# Design review of a nanobody against a Pseudomonadota peptidase

The target was a peptidase from Pseudomonadota, possibly a single domain of a larger protein, and the binder was a 123-residue nanobody.

Target sequence: MSACAGSEPFALQVIGNSMMPEFPDGCIVIIEPDGVIKDGSYVVADTDEEVLLRRARTDGNKWWLEALEPGHPDIPSPGPTSMRGLVIQRAGRRRKDRKYYL

Starting nanobody: QVQLQESGGGLVQAGSSLRLACAATGSTFSTNLMGWYRQAPGKQRGMVAIITSDGITFYADSVKGRFTISRDNAKNTVYLQMNSLKPEDTATYYCHANVVLPGREVNNYERYWGQGTQVTVSS

The two are predicted to dock like this:
Amino acid sequence: MSACAGSEPFALQVIGNSMMPEFPDGCIVIIEPDGVIKDGSYVVADTDEEVLLRRARTDGNKWWLEALEPGHPDIPSPGPTSMRGLVIQRAGRRRKDRKYYL
Amino acid sequence: QVQLQESGGGLVQAGSSLRLACAATGSTFSTNLMGWYRQAPGKQRGMVAIITSDGITFYADSVKGRFTISRDNAKNTVYLQMNSLKPEDTATYYCHANVVLPGREVNNYERYWGQGTQVTVSS
């Protein structure tokens, strides 16, 4: 079931280290479901049975998902329609740990 | 499926305290990421406070030191204690839950919103 119930920003907690150093394990990100996704955007995306935090990339024709930590293969993507939303904020307990995106 | 029921909103004078509650039914509460968000007319909904399943808390700068989020896993309820209320705290307050599902790199999730409760702070 789609779209119209889930337009408001909400928090998720990051698990694992695939997005180090930008998104450490346990950090909180704020997701904008209706955000505009561009090359270099950080996104929450569905793949098969997994929900992943990745950097979305495009060359204008194709999309793929990159981890920031080495050793994770790029994942082909149908594009923004397969993505749950755009990371707009990293929340932190200390001011220096907070960051706003785009 | 999770249902969220908010209570505790109202009209209060500046400087007053108010306690919001959000009761969750229909899932294992102790594994949820819970939070309070608020939205004033004409503004985007924004994070106020987040509490993790293990009790770690995060706050927006505008409320830090005045608001406290807490959870009572026995009652499947999350609270927002709001002290020293200001007119700029006037908003509809929404409870939000992410229900944790198995996943590798972010909590695989289903997300749920409450209906909202109005808080109005007069001068």
């Amino acid at each position: 079931m789609s779209a119209c119930a889930g337009s408001e920003p909400f928090a998720l907690q990051v698990i694992g280290n695939s997005m180090m150093p930008e998104f450490p394990d346990g950090c909180i990100v704020i997701i904008e479901p209706d955000g505009v996704i561009k090359d270099g955007s950080y996104v929450v995306a569905d793949t098969d049975e997994e929900v992943l935090l990745r950097r979305a990339r495009t060359d204008g024709n194709k999309w793929w998902l990159e981890a920031l930590e080495p050793g994770h293969p790029d994942i082909p993507s149908p594009g923004p329609t397969s993505m749950r939303g755009l990371v707009i904020q990293r929340a932190g307990r200390r001011r220096k740990d907070r960051k706003y995106y785009l | 499926q999770v249902q969220l029921q908010e209570s505790g909103g109202g009209l209060v004078q500046a400087g007053s305290s108010l306690r919001l509650a959000c009761a969750a039914t229909g899932s294992t509460f102790s594994t949820n990421l819970m939070g309070w968000y608020r939205q004033a007319p004409g503004k985007q909904r924004g994070m106020v406070a987040i509490i993790t399943s293990d009790g770690i808390t995060f706050y927006a700068d505008s409320v830090k030191g005045r608001f406290t989020i807490s959870r009572d896993n026995a009652k499947n309820t999350v609270y927002l204690q709001m002290n020293s209320l200001k007119p700029e705290d006037t908003a509809t307050y929404y409870c939000h839950a992410n229900v944790v599902l198995p996943g590798r790199e972010v909590n695989n999730y289903e997300r749920y919103w409450g209906q909202g409760t109005q808080v109005t702070v007069s001068s």

Residues are numbered sequentially along each chain, not by an antibody scheme. The site centered on the target strand from Phe10 to Val14, with hydrophobic Ile28, Ile30, Val51 and Leu52 on other strands and charged Glu8, Glu50, Arg93 and Arg98 in loops. All structures and binding effects described here were predicted, not measured.

## 1. Tyrosine 109 to phenylalanine

In the starting nanobody, Tyr109 of CDR3 rested against target Phe10, Leu12 and Arg84. Removing its hydroxyl was disfavored by the calculation. The new ring kept only target Leu12, and binder His96 also lost its contact with target Phe10. The hydroxyl may have helped orient the ring where hydrophobic and charged surfaces meet.

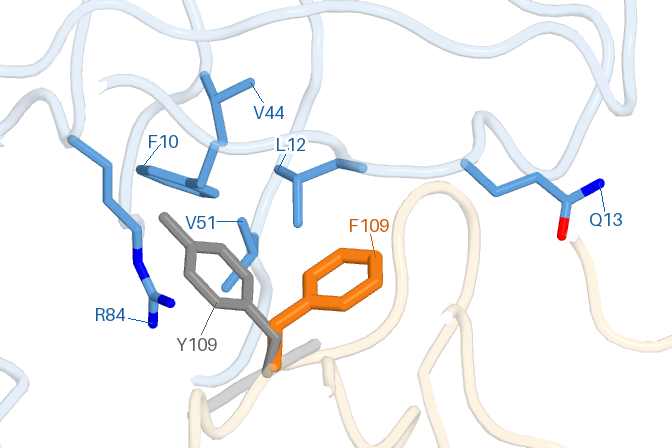
Tyrosine 109 to phenylalanine, with the old side chain gray, the new one orange, and target residues including Phe10, Leu12 and Arg84 blue. In every panel, a dashed line is a polar contact in that particular model; the description keeps to bonds found in a majority of the models.

## 2. Arginine 111 to lysine

Arg111 in CDR3 lay against target Phe10 and hydrogen-bonded to the backbone of target Gly6. The calculation disfavored lysine, so the starting design stood. Lysine found no stable partner, and the salt bridge from binder Asp61 to target Arg98 was among the losses elsewhere. Positive charge alone apparently could not replace arginine's flat guanidinium group, which suits aromatic neighbors.

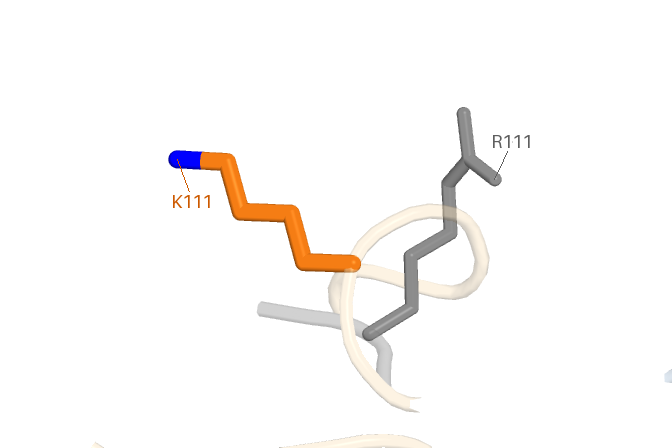
Arginine 111 to lysine, with the old binder overlaid on the new pose and no target residue near enough to draw.

## 3. Threonine 52 to serine

Thr52 in CDR2 only grazed target Gln13 and Ile28. Serine was favored, and this variant became the best design so far. Ser52 settled against target Ile28, while binder Leu33 reached target Gln13 and binder Met47 reached target Phe10, although some hydrogen bonds elsewhere disappeared. Dropping the methyl group probably let this face sit closer.

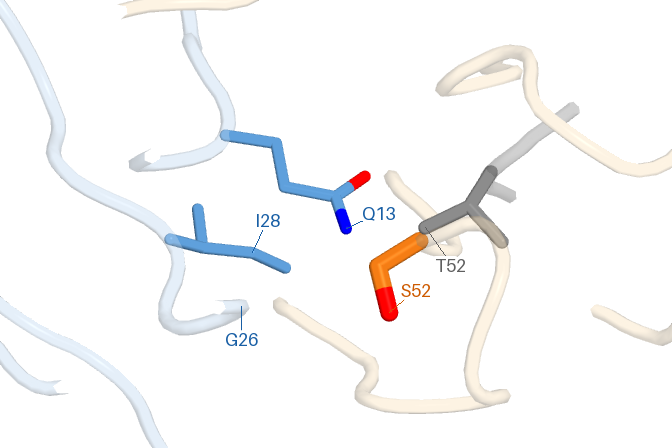
Threonine 52 to serine, beside target Gln13, Gly26 and Ile28.

## 4. Serine 52 to glutamate and phenylalanine 58 to methionine

Within CDR2, Ser52 touched target Ile28, and Phe58 covered target Ile30, Gln89 and Ala91. The pair of mutations was strongly disfavored and was dropped. The modelled complex was too uncertain for its contacts to be read. A carboxylate beside a hydrophobic residue and the loss of an aromatic ring were both plausible costs, but neither was isolated.

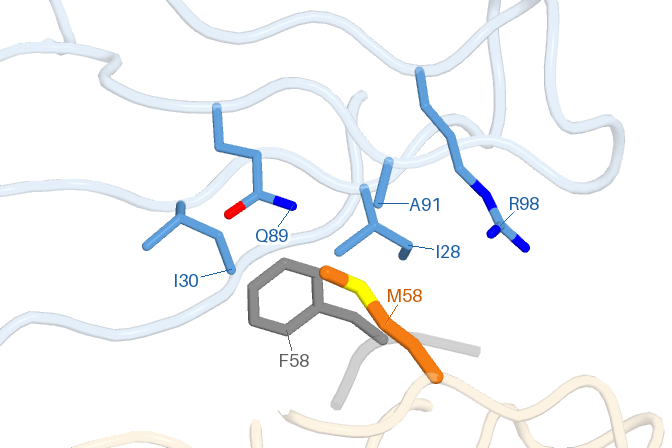
Phenylalanine 58 to methionine, with target Ile28, Ile30, Gln89 and Ala91.

## 5. Isoleucine 56 to serine

Ile56 in CDR2 nestled against target Ile28, Gly92 and Arg93. Serine was disfavored by the calculation and was not kept. It merely brushed target Arg93, and binder Ser52 also came away from target Ile28. A short polar side chain likely left this patch poorly covered.

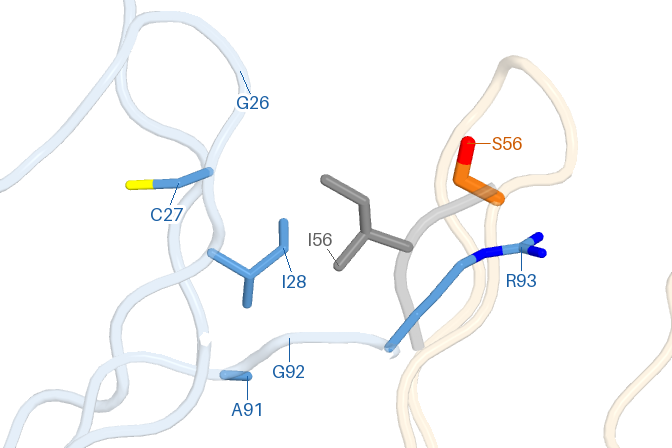
Isoleucine 56 to serine, near target Ile28, Gly92 and Arg93.

## 6. Asparagine 108 to lysine

Asn108 in CDR3 had only a glancing contact with target Leu12. The calculation was indifferent to the mutation, and asparagine stayed. Lysine approached target Glu49, Glu50 and Val51 without forming a salt bridge. It was probably too loosely placed to profit from those acidic neighbors.

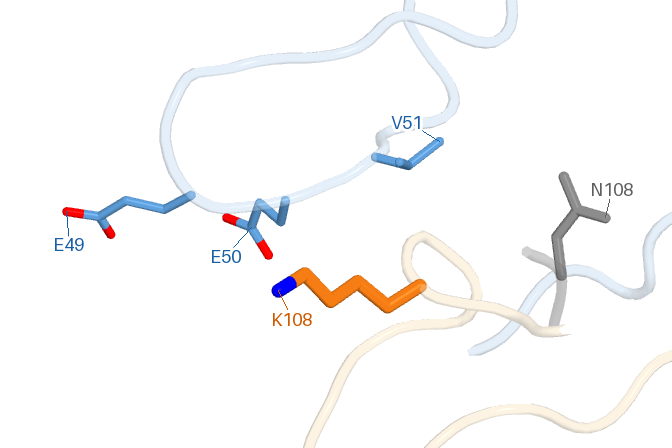
Asparagine 108 to lysine near target Glu49, Glu50 and Val51, with the old binder overlaid on the new pose.

## 7. Serine 52 to glycine

This mutation removed the CDR2 side chain that leaned on target Ile28. It was neither favored nor disfavored, so serine remained. Glycine made only faint contact with target Gln13 and Ile28, while binder Asp54 gained a hydrogen bond to target Gln13 and a salt bridge to target Arg93. Taken with the threonine result, this suggested that small size mattered more than a hydroxyl.

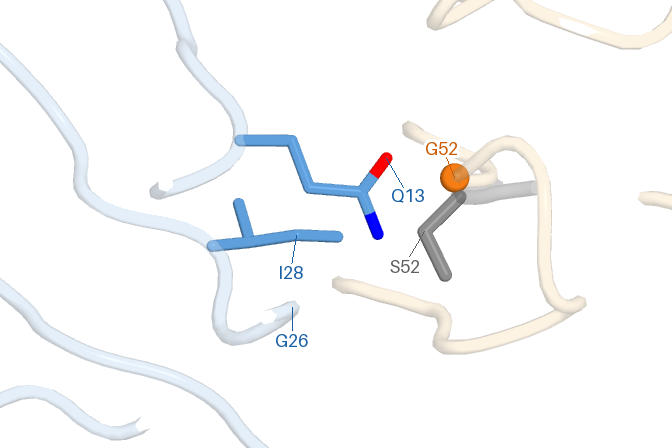
Serine 52 to glycine, beside target Gln13, Gly26 and Ile28.

## 8. Isoleucine 56 to histidine

Histidine replaced the CDR2 isoleucine that spanned target Ile28, Gly92 and Arg93. The calculation strongly disfavored it, and Ile56 was retained. Histidine reached the same residues and even hydrogen-bonded to the backbone of target Gly92, so its own contacts did not explain the result. Binder Leu33, Met47 and Ser52 each lost some packing, hinting that the polar ring unsettled the wider fit.

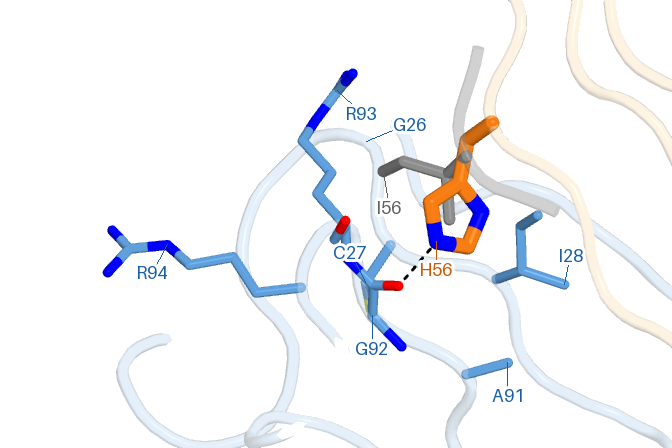
Isoleucine 56 to histidine, with target Ile28, Gly92 and Arg93.

## 9. Arginine 104 to tyrosine and asparagine 107 to threonine

In CDR3, Arg104 skimmed target Ile15, Glu50 and Val51, while Asn107 lay against target Gln13 and hydrogen-bonded to its backbone. Favored by the calculation, the double mutation joined Ser52 in the best design so far.

Tyr104 packed against target Glu50 and Val51. Thr107 preserved the bonding to target Gln13, including a backbone-to-backbone link, and added contact with target Ile15. The ring and threonine's methyl group may both have improved nonpolar packing, but their contributions could not be separated.

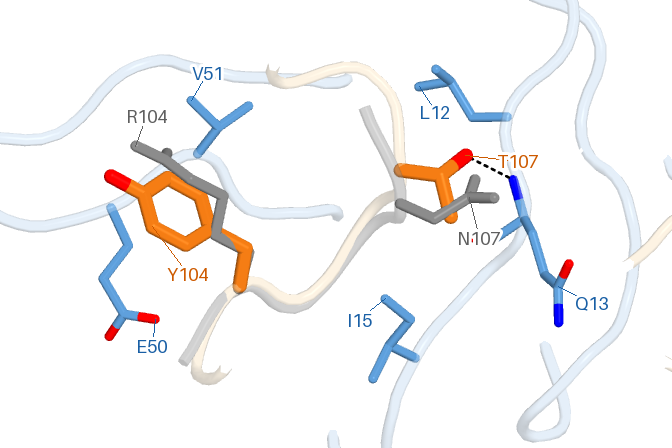
Arginine 104 to tyrosine and asparagine 107 to threonine, with target Gln13, Ile15, Glu50 and Val51.

## 10. Phenylalanine 58 to threonine

The CDR2 ring of Phe58 lay across target Ile30, Gln89 and Ala91. Threonine was disfavored and set aside. It touched target Ile28 and Ala91 but no longer Ile30 or Gln89, and binder Met47 slipped off target Phe10 and Ala11. The smaller side chain seemed unable to span this broad patch.

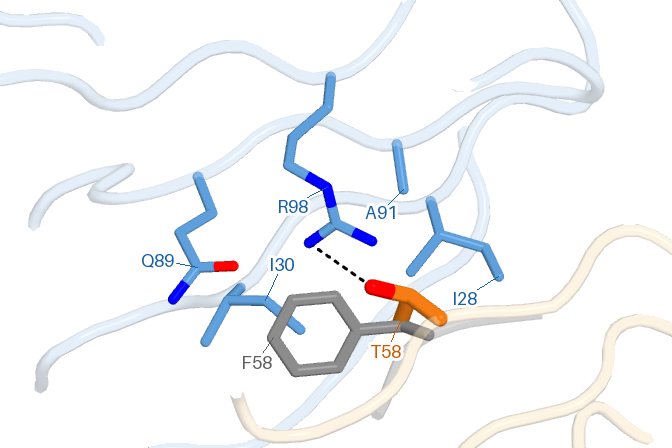
Phenylalanine 58 to threonine, facing target Ile28, Ile30, Gln89 and Ala91.

## 11. Leucine 33 to tryptophan and tyrosine 104 to valine

Leu33 in CDR1 ran along target Ala11, Leu12 and Gln13, and Tyr104 in CDR3 met target Glu50 and Val51. The calculation showed no real preference, and neither mutation was carried forward. Trp33 added target Ile28 to its contacts, whereas Val104 kept only target Glu50. A gain may have offset a loss, or both mutations may have been nearly neutral.

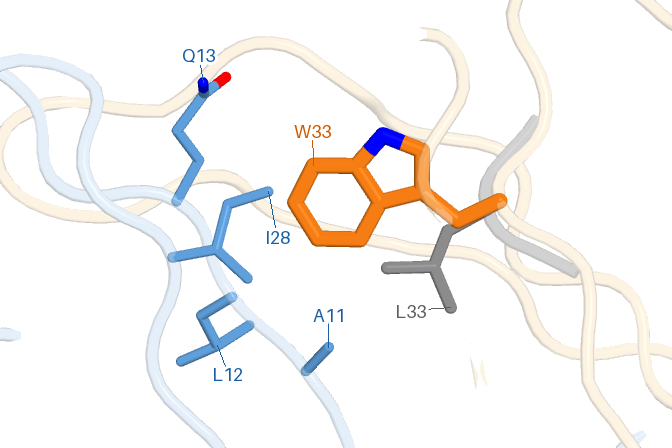
Leucine 33 to tryptophan near target Ala11, Leu12, Gln13 and Ile28, with the old binder overlaid on the new pose.

## 12. Tyrosine 104 to proline

Here the CDR3 ring resting on target Glu50 and Val51 became proline. This variant was disfavored, leaving tyrosine in place. Proline scarcely reached target Glu50, and binder Leu33 and Ser53 lost their contacts with target Gln13. Besides offering less surface, proline restricts the backbone and may have reshaped the loop.

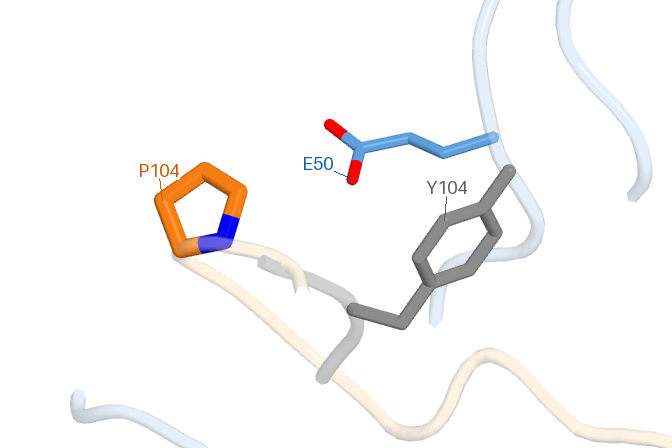
Tyrosine 104 to proline near target Glu50, with the old binder overlaid on the new pose.

## 13. Arginine 111 to glutamine

In the best design so far, Arg111 of CDR3 still leaned on target Phe10. Glutamine was heavily disfavored by the calculation and was discarded. It made no lasting target contact. The salt bridge from binder Arg45 to target Glu8 vanished, as did the backbone pairing of binder Thr107 with target Gln13. As with lysine, the result suggested that arginine's packing helped position the whole binder.

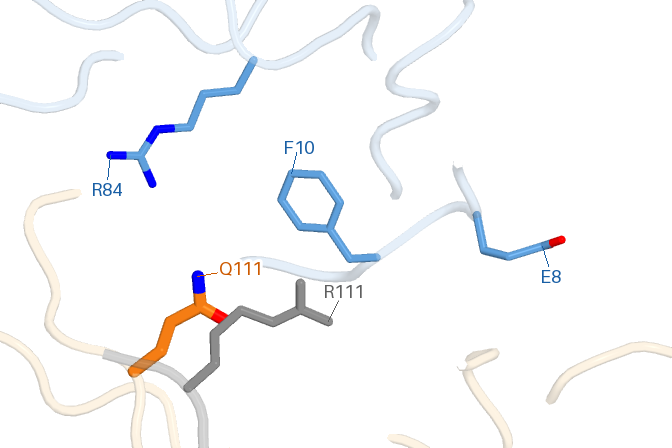
Arginine 111 to glutamine, with target Glu8, Phe10 and Arg84.

## 14. Serine 53 to histidine and glutamate 105 to tyrosine

Ser53 in CDR2 hydrogen-bonded to target Gln13. Glu105 in CDR3, although near the like charge of target Glu50, formed a salt bridge with target Arg54, touched target Leu52, and hydrogen-bonded to the target's Ser18 and Ile15 backbone. The calculation disfavored the pair, and neither was kept.

His53 had no steady partner, and Tyr105 only brushed target Glu49 and Glu50. The lost polar bonds probably outweighed any relief from repulsion, though either mutation could have been responsible.

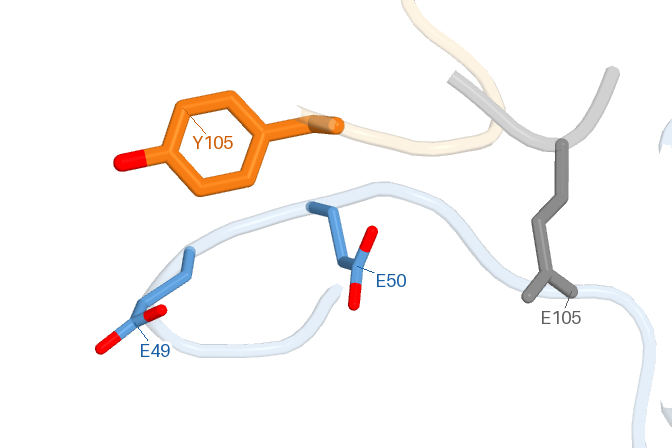
Glutamate 105 to tyrosine near target Glu49 and Glu50, with the old binder overlaid on the new pose.

## 15. Aspartate 54 to glycine

Asp54 in CDR2 hydrogen-bonded to target Arg93 through its own backbone. The calculation favored glycine, making this the best design so far. That bond survived, as it needed no side chain, and binder Glu105 gained a hydrogen bond to the backbone of target Leu53. The local contacts offered no explanation, but glycine may have eased strain in the CDR2 loop.

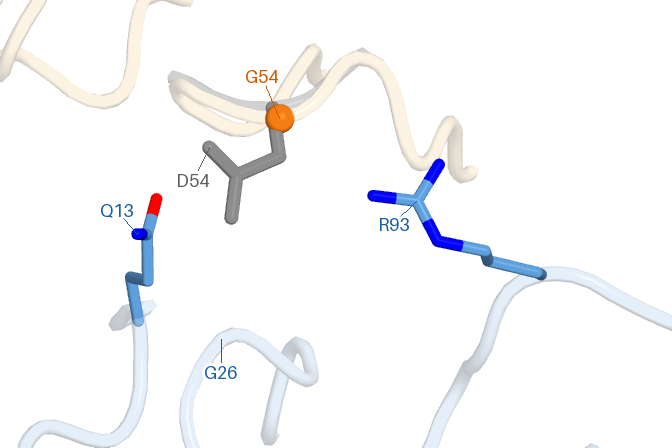
Aspartate 54 to glycine, with target Gln13, Gly26 and Arg93.

## 16. Isoleucine 50 to tyrosine

Ile50 in CDR2 sat against target Ala11. Tyrosine was strongly disfavored and was not adopted. It still touched that alanine, but framework Tyr37 of the binder lost its hydrogen bond to the alanine's backbone, and binder Arg45 lost both packing and salt bridge with target Glu8. The larger ring probably pushed the framework away from the target.

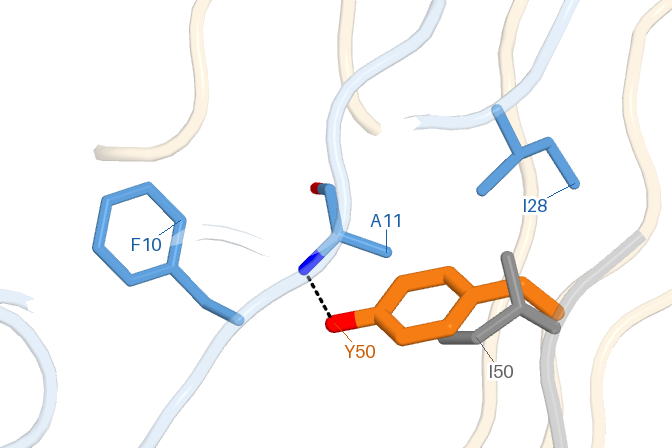
Isoleucine 50 to tyrosine, with target Phe10, Ala11 and Ile28.

## The final design and what the target wants

The best design overall was variant 15, which the calculation strongly favored over the start and modelled with a confident interface. It carried threonine 52 to serine, aspartate 54 to glycine, arginine 104 to tyrosine and asparagine 107 to threonine.

Final nanobody: QVQLQESGGGLVQAGSSLRLACAATGSTFSTNLMGWYRQAPGKQRGMVAIISSGGITFYADSVKGRFTISRDNAKNTVYLQMNSLKPEDTATYYCHANVVLPGYEVTNYERYWGQGTQVTVSS

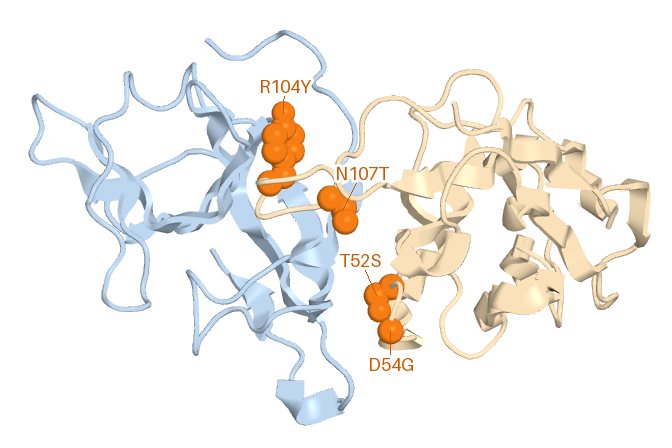
The whole final complex, with the target pale blue, the binder pale orange, and side chains that differ from the start as orange spheres.

The predictions favored a CDR3 that paired with the target's backbone, through Thr107 at target Gln13 and Glu105 at target Ile15 and Val51. Glu105 also supplied a negative charge for target Arg54, and Tyr104 covered target Glu50 and Val51. Near target Phe10, tyrosine was preferred at binder position 109 and arginine at 111, although Arg111 had no steady contact in the final model. Binder framework residues Tyr37, Arg45 and Met47, never mutated, held the target stretch from Glu8 to Ala11.

In CDR2, the predictions favored small residues at 52 and 54, with hydrophobic Ile50, Ile56 and Phe58 covering target Ala11, Ile28 and Ile30. They argued against a bulky ring at binder position 50, polar replacements at 56 or 58, and proline at 104. Even conservative substitutions at 109 and 111 weakened predicted binding.